The target was a LysR-family helix-turn-helix regulatory protein from Actinomycetes, possibly just one domain of it. The binding site spanned two helices, a short loop and neighbouring strands, and the binder was a nanobody.

Target sequence: MLDVTRLRVLDAVARLGSVTAAAKELHYTQPTASHHLARLEAETGARLLQRAGRRVRLTPAGQLLAGRAAEIIGRIDAAGNELAAHVGLTTGLVRLVLQRQLVCVW

Starting nanobody: QVQLVESGGGLVQAGGSLRLSCAASGRTDSIYRTAWFRQAPGKEREFVAAVNKAGGANYADSVKGRFTISRDNAKNTVFLQMNSLKPEDTAVYYCAATDSLGEAGDPDDYDYWGQGTQVTVSS

Computed backbone of the complex, before any changes:
């Protein structure tokens, strides 16, 4: 099963270009971010990062999953925003009812 | 295996704008990061801006707020919008690409380079 915390790390690595930069953005130490990536590889059974000489790159599987991670995180954020808007509308209706009764004004 | 062609350079007055394009061909699906570097005569090649496949961007301090790097949804072209140009921006601008993670600003991390396009900003 895909873990959202580990997907956030993979997404940040893909966007920022390094595990160190991803860790900084997510407020992790670099070893913690590396641990999440290793666990994601173990849990999915896929190699997501590979050495290319002295450099590291995303594998084709890593690129695929990073793209899906960005979409999943975006949908989570959208769901949260929709809920907040709904709660705000409901709260606003209660305030209007308490104040005067018959007029709904936003 | 990847070929990069820059365009959009030219002569412009200080305060003006230019938009550079970097068109990639060949095995473009392997490109992770595309960057712009520039080199003025007698100076070392200097990092300008980079964009990663997932959309993250980096800028040199000297161009922040004036330059914007972007990637076309078609995926084969990267743009550098240069606003508020200054005479010190005069240089040959090079597009570079890599398939690897790493520091955006290190020219040694880029495997593919364009031939460059001249930008001249007159006062």
């Amino acid at each position: 099963m895909l873990d959202v915390t580990r997907l956030r790390v993979l997404d940040a690595v893909a966007r920022l270009g390094s595990v160190t930069a991803a860790a900084k953005e997510l407020h992790y130490t670099q070893p913690t971010a590396s641990h999440h990536l290793a666990r994601l590889e173990a849990e999915t059974g896929a190699r997501l990062l590979q050495r290319a000489g002295r450099r590291v790159r995303l594998t084709p599987a890593g690129q695929l999953l990073a793209g899906r991670a960005a979409e999943i995180i975006g949908r989570i954020d959208a769901a949260g925003n929709e809920l907040a808007a709904h709660v705000g509308l409901t709260t606003g209706l209660v305030r209007l009812v308490l104040q005067r009764q018959l007029v709904c004004v936003w | 295996q990847v070929q990069l062609v820059e365009s959009g350079g030219g002569l412009v007055q200080a305060g003006g704008s230019l938009r550079l394009s970097c068109a990639a061909s060949g095995r473009t699906d392997s490109i992770y990061r595309t960057a712009w570097f520039r080199q003025a005569p007698g100076k070392e090649r200097e990092f300008v801006a980079a964009v990663n496949k997932a959309g993250g961007a980096n800028y040199a301090d000297s161009v922040k707020g004036r330059f914007t790097i972007s990637r076309d949804n078609a995926k084969n072209t990267v743009f550098l919008q240069m606003n508020s140009l200054k005479p010190e921006d005069t240089a040959v601008y090079y597009c570079a690409a890599t398939d690897s993670l790493g520091e955006a600003g290190d020219p040694d991390d880029y495997d593919y380079w364009g031939q460059g396009t001249q930008v001249t900003v007159s006062s």

On the target, one helix ended at Val13 to Leu16 and turned through Gly17, exposing backbone groups. Gln63 and Ala66 lay on the other helix, while an arginine-rich stretch ran from Arg54 to Leu58. All three binding loops of the nanobody, CDR1 to CDR3, reached this surface. Numbering here is sequential along each chain, not an antibody scheme.

All structures and binding effects were computed, and experiments would be needed to confirm them.

## Variant 1: positions 101 and 109

In CDR3, leucine 101 and aspartate 109 were both mutated to glutamate. Leu101 had rested against target Gly17 and Val56, pairing backbones with the latter. Asp109 had formed a salt bridge with target Arg54 and a backbone hydrogen bond to Arg55. Predicted affinity was far lower, and the starting design remained the baseline. No reliable pose emerged, perhaps because a charge suited the leucine's nonpolar surroundings poorly, though the mutations were not tested separately.

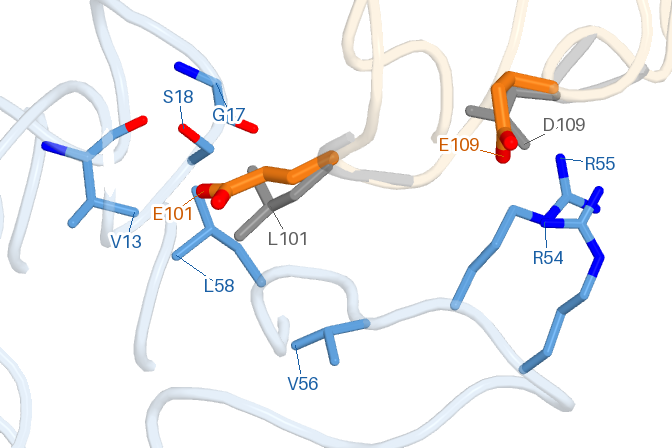
Leucine 101 and aspartate 109 to glutamate, overlaid on the baseline pose, with old side chains gray, new ones orange and target residues, including Arg54 and Val56, blue. Throughout, dashed lines are the polar contacts of just the one model drawn; the text follows the consensus of the predictions, so the two can differ.

## Variant 2: position 102

Glycine 102 to arginine altered a CDR3 residue whose backbone had hydrogen-bonded to that of target Gly17. The variant was predicted to bind far worse. It could not be placed with confidence, suggesting that this close approach depended on glycine's small size or flexibility.

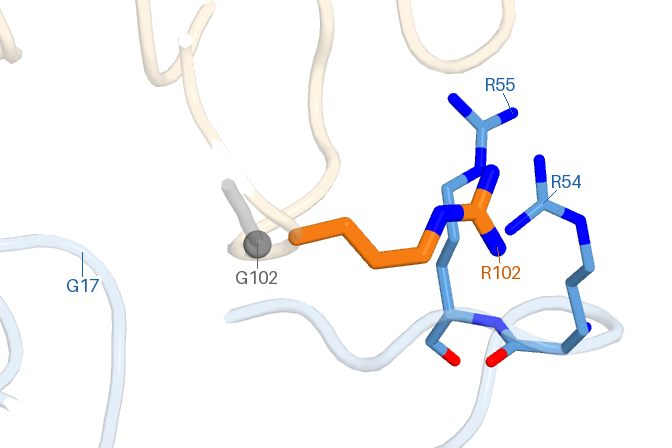
Glycine 102 to arginine, overlaid on the baseline pose near target Gly17, Arg54 and Arg55.

## Variant 3: positions 29 and 102

Aspartate 29 to tryptophan accompanied glycine 102 to alanine. Asp29 in CDR1 had only grazed target Gln63, while Gly102 had bonded to target Gly17. This was a much poorer predicted binder, with an uncertain pose. Even a methyl group may have been too much at 102, although the tryptophan could have contributed.

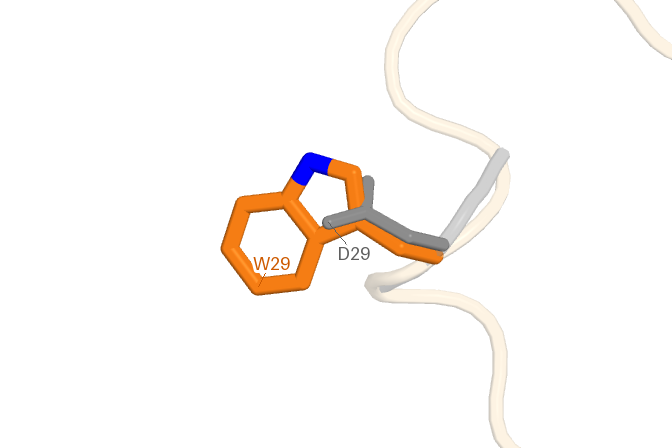
Aspartate 29 to tryptophan, overlaid on the baseline pose, with no target residue near enough to draw.

## Variant 4: positions 52 and 102

Asparagine 52 to isoleucine was paired with glycine 102 to alanine. Asn52 in CDR2 had touched target Arg15 and hydrogen-bonded to its backbone, near Gly102's bond to target Gly17. The pair was predicted to diminish binding sharply. No dependable complex formed, possibly because both backbone contacts were disturbed.

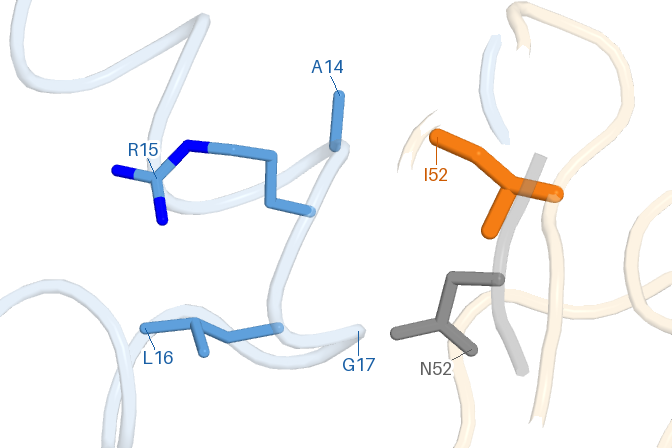
Asparagine 52 to isoleucine, beside target Ala14 to Gly17.

## Variant 5: positions 33, 54 and 109

The mutations were arginine 33 to lysine, alanine 54 to valine and aspartate 109 to glutamate. Arg33 in CDR1 had brushed target Gly17, Ala54 in CDR2 had lain against target Ala14 and Arg15, and Asp109 had engaged target Arg54 and Arg55. Predicted affinity was much lower. With no trustworthy pose, contacts could not explain why such conservative changes cost so much.

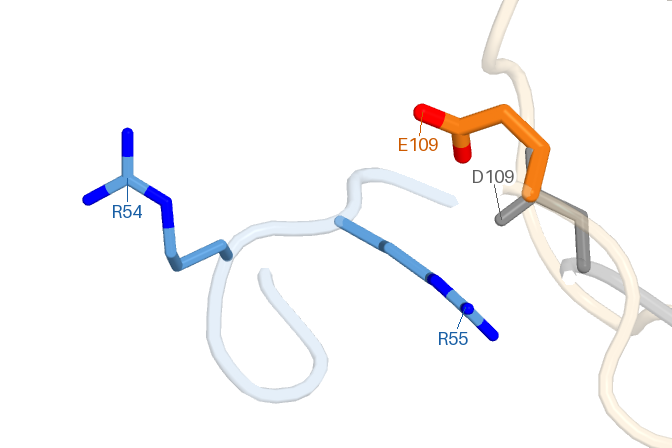
Aspartate 109 to glutamate, beside target Arg54 and Arg55.

## Variant 6: position 98

Threonine 98 to tryptophan changed a CDR3 residue in marginal contact with target Arg55. The result was a far poorer predicted binder. Its placement was unresolved, and the bulky ring may have distorted the loop's base.

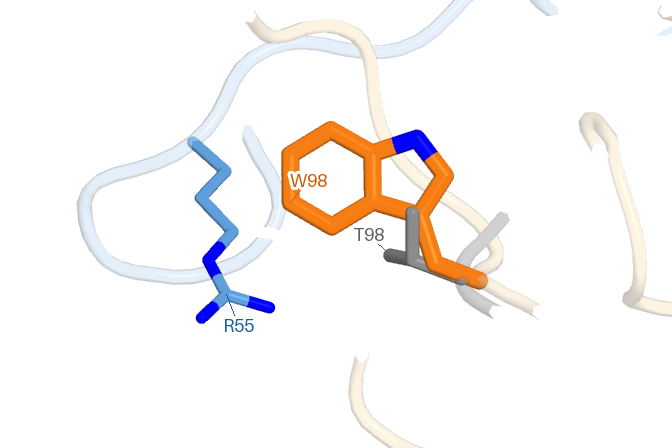
Threonine 98 to tryptophan, near target Arg55.

## Variant 7: position 100

Serine 100 to tyrosine replaced a CDR3 residue that had leaned on target Arg55. This variant was predicted to bind better and became the baseline. Tyr100 lay across target Ala52, Arg55, Val56 and Arg57. Binder Thr98 gained a hydrogen bond to Arg55, while binder Asp99 lost its salt bridge to Arg57. The broader contact probably helped, since aromatic rings sit well against arginine side chains.

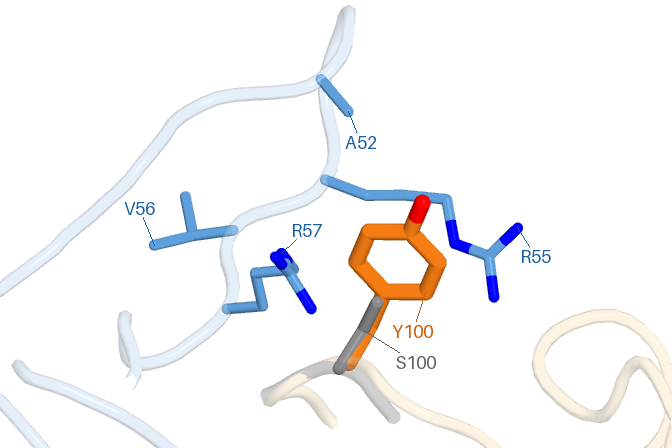
Serine 100 to tyrosine, with target Ala52, Arg55, Val56 and Arg57.

## Variant 8: positions 32 and 100

Tyrosines 32 and 100 were both mutated to arginine. Tyr32 in CDR1 had touched target Ala14 and Gly17, bonding to the Ala14 backbone, and Tyr100 had covered target Ala52 and Arg55 to Arg57. Predicted affinity was far lower, and no convincing pose was found. Repulsion between Arg100 and the target's arginines was plausible, but losing either ring could have mattered.

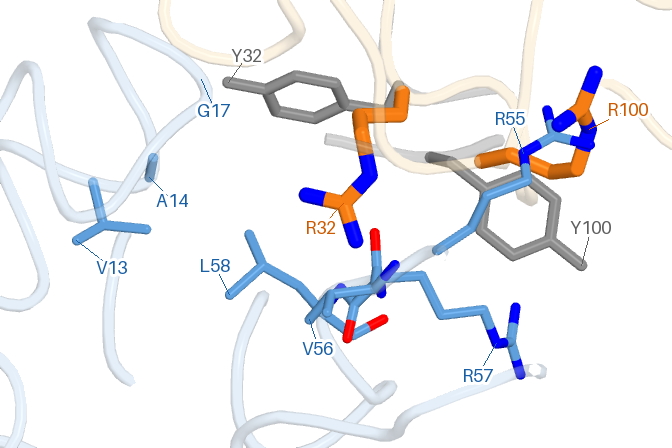
Tyrosines 32 and 100 to arginine, overlaid on the baseline pose near target Ala14, Gly17, Arg55 and Arg57.

## Variant 9: position 98

Threonine 98 to alanine changed the residue now hydrogen-bonded to target Arg55. It was predicted to diminish binding greatly, leaving the pose uncertain. That bond was at most a partial explanation, since the starting design had docked without it. Threonine may also have supported the loop's shape.

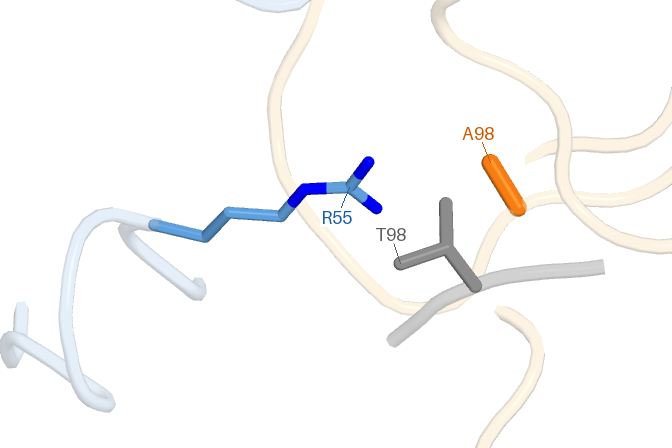
Threonine 98 to alanine, near target Arg55.

## Variant 10: positions 53 and 58

In CDR2, lysine 53 to leucine came with asparagine 58 to aspartate. Lys53 had hydrogen-bonded to target Gln63, whereas Asn58 had made no lasting contact. Predicted affinity was higher, and both mutations entered the baseline. Leu53 rested against Gln63, Asp58 had no steady partner, and binder Thr98 lost its bond to target Arg55. Either the new packing or less positive charge near an arginine-rich site could have helped.

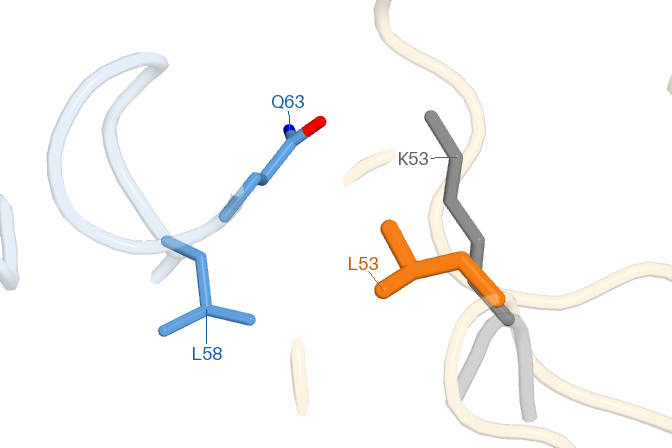
Lysine 53 to leucine, with target Leu58 and Gln63.

## Variant 11: positions 32 and 56

Tyrosine 32 to aspartate was combined with glycine 56 to arginine. Tyr32 had bonded to the target backbone at Ala14 and Gly17 and touched Gly17 and Leu58. Gly56 in CDR2 had skimmed target Arg15. The variant was predicted to bind much worse. Asp32 made no steady contact, and Arg56 only grazed target Arg15 and Leu16. Losing the ring may have outweighed new hydrogen bonds from binder Asn52 and Thr98, though the added arginine could also have hurt.

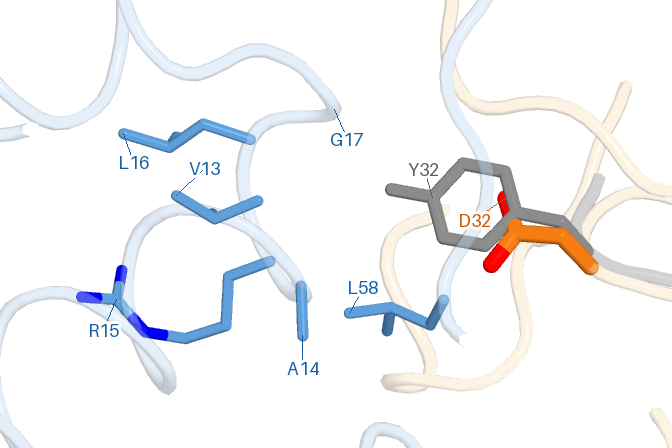
Tyrosine 32 to aspartate, with target Ala14, Gly17 and Leu58.

## Variant 12: position 52

Asparagine 52 to glutamate altered the side chain bonded to the backbone of target Arg15. This made a far poorer predicted binder, without a credible pose. Glutamate is longer and cannot donate a hydrogen bond, so it probably suited the carbonyls at the helix end badly.

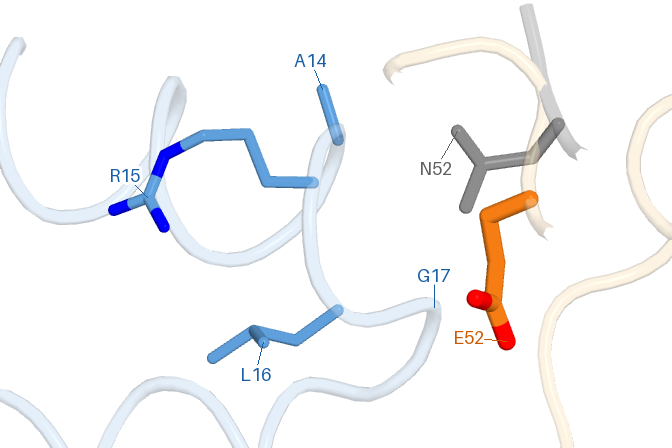
Asparagine 52 to glutamate, beside target Ala14 to Gly17.

## Variant 13: positions 32, 54 and 98

This variant combined tyrosine 32 to phenylalanine, alanine 54 to phenylalanine and threonine 98 to glycine. Tyr32 had contacted target Ala14, Gly17 and Leu58, Ala54 had touched target Ala14 and Arg15, and Thr98 had just reached target Arg55. Predicted affinity was lower.

Phe32 kept the packing but lost tyrosine's hydrogen bonds, Phe54 met target Ala14, Gln63 and Ala66, and Gly98 made no steady contact. Binder Arg33 and Asn52 gained bonds to the target backbone and Leu101 reached target Val13, but Tyr100 left target Val56. Glycine may have loosened CDR3, though its effect was not isolated.

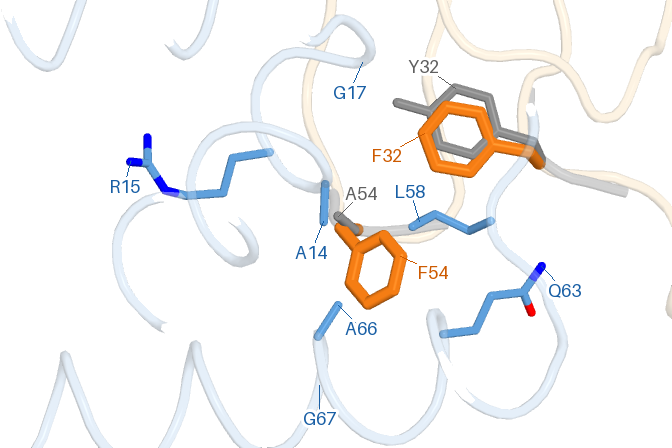
Tyrosine 32 and alanine 54 to phenylalanine, with target Ala14, Gly17, Leu58, Gln63 and Ala66.

## Variant 14: positions 32, 52 and 54

Tyrosine 32 to phenylalanine and alanine 54 to phenylalanine now came with asparagine 52 to threonine. Tyr32 and Ala54 had the contacts just described, and Asn52 had bonded to the backbone of target Arg15. The combination was predicted to boost binding and became the baseline.

Phe32 touched target Ala14, Gly17 and Leu58, while Phe54 bridged the target helices through Ala14, Arg15, Gln63 and Ala66. Thr52 lay against Arg15 and bonded to the backbone there and at Ala14. Binder Arg33 and Gly56 gained bonds to the target backbone at Leu16 and Arg15 respectively, although Leu53 left Gln63. Threonine's short polar side chain probably fitted the helix end well. However, this variant differed from the previous one at both 52 and 98, so Thr52 could not take sole credit.

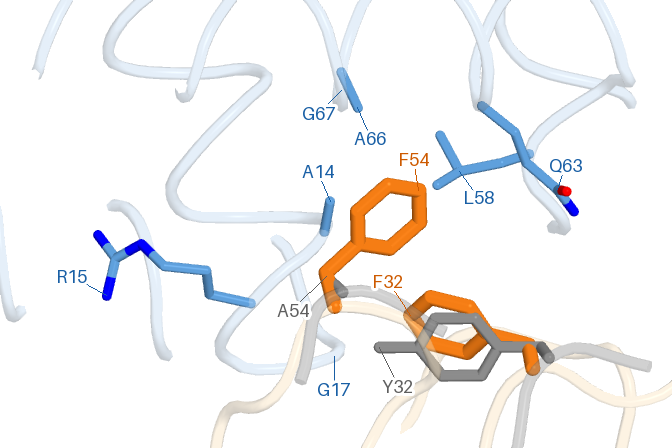
Tyrosine 32 and alanine 54 to phenylalanine, with target Ala14, Arg15, Leu58, Gln63 and Ala66.

## Variant 15: positions 54, 100 and 102

The mutations were phenylalanine 54 to threonine, tyrosine 100 to aspartate and glycine 102 to glutamine. The old residues had contacted the target's two helices, its strands and Gly17, respectively. The variant was predicted to bind far worse and had no reliable pose. Removing either ring or crowding position 102 could have been responsible.

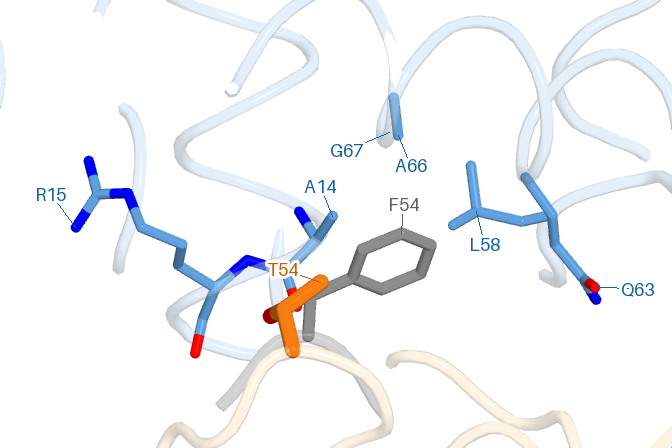
Phenylalanine 54 to threonine, with target Ala14, Arg15, Gln63 and Ala66.

## Variant 16: position 101

Leucine 101 to isoleucine changed a residue that had nestled against target Val13, Gly17 and Val56. It gave a poorer predicted binder. Ile101 kept both valine contacts and the backbone bond to Val56 but lost Gly17. Binder Thr52 also lost its packing against target Arg15, and Asp99 lost a salt bridge to target Arg57 that the baseline had regained. Branching nearer the backbone apparently fitted less well.

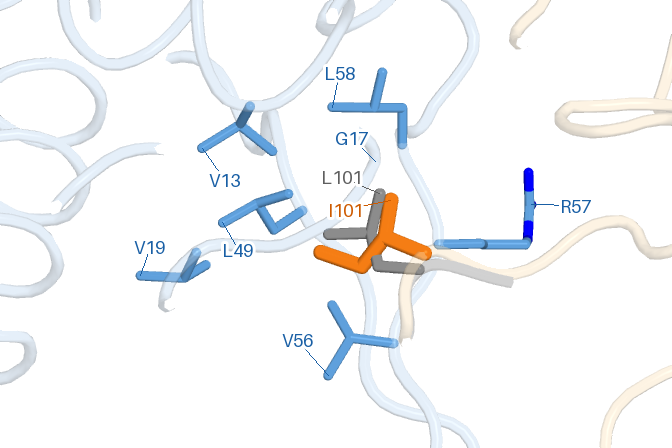
Leucine 101 to isoleucine, with target Val13, Gly17 and Val56.

## Variant 17: positions 56, 101 and 109

Glycine 56 to aspartate joined leucine 101 to tyrosine and aspartate 109 to asparagine. The old residues had bonded through their backbones to target Arg15, Val56 and Arg55, respectively. Predicted affinity was much lower, with no clear docking position. Tyrosine may have been too large for leucine's niche, though the other mutations could have contributed.

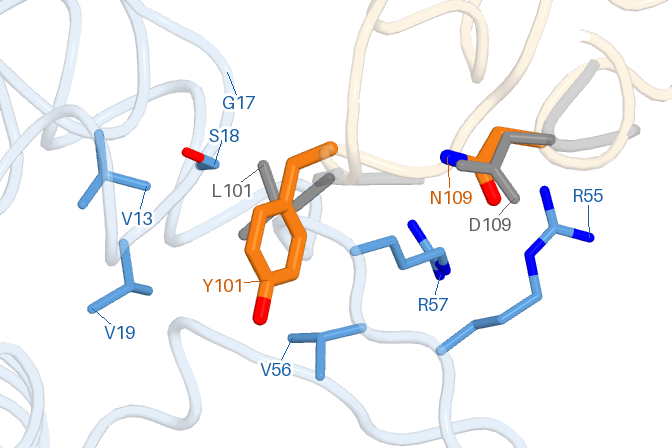
Leucine 101 to tyrosine and aspartate 109 to asparagine, overlaid on the baseline pose near target Val13, Arg55 and Val56.

## Variant 18: positions 100 and 101

Tyrosine 100 to aspartate was paired with leucine 101 to phenylalanine. Tyr100 had covered target Ala52 and Arg55 to Arg57, and Leu101 had touched target Val13, Gly17 and Val56. Together the mutations were predicted to diminish binding severely, and the pose was unresolved. Any attraction between aspartate and the arginines seemingly failed to offset lost packing at 100 or crowding at 101.

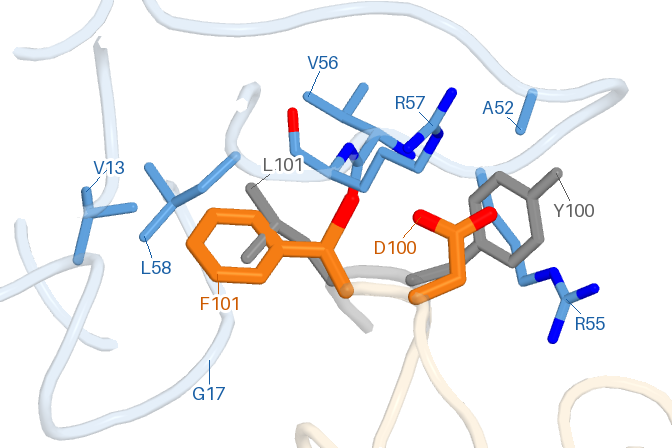
Tyrosine 100 to aspartate and leucine 101 to phenylalanine, with target Val13, Gly17 and Arg55 to Arg57.

## The final design and the target's preferences

Variant 14 was the best overall, a far better predicted binder than the start, with a confidently modelled interface. It carried Phe32, Thr52, Leu53, Phe54, Asp58 and Tyr100.

Final nanobody: QVQLVESGGGLVQAGGSLRLSCAASGRTDSIFRTAWFRQAPGKEREFVAAVTLFGGADYADSVKGRFTISRDNAKNTVFLQMNSLKPEDTAVYYCAATDYLGEAGDPDDYDYWGQGTQVTVSS

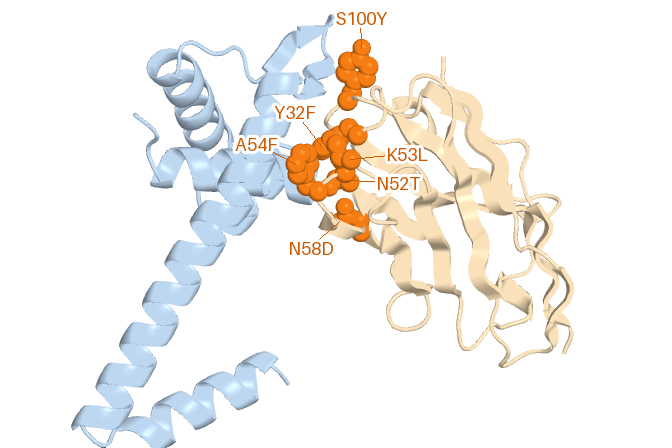
The final complex, with the target pale blue, the binder pale orange and side chains that differ from the start as orange spheres.

The predictions favored aromatic rings at binder positions 32, 54 and 100, covering the target's Gly17 loop, helices and strands. They also favored leucine at 101, a small hydrogen-bond donor at 52, threonine at 98 and glycine at 102. Binder Arg33 and Gly56 added bonds to the exposed target backbone, while Asp99, Asp109 and Asp111 engaged target Arg55 and Arg57.

The predictions disfavored any tested side chain at 102, charge at 32, 100 or 101, glutamate at 52, and reshaping 98 or 101. Several of these preferences rested on combined mutations, so the firmest were for Tyr100, Leu101, Thr98 and Gly102 and against Glu52, each supported by a single change.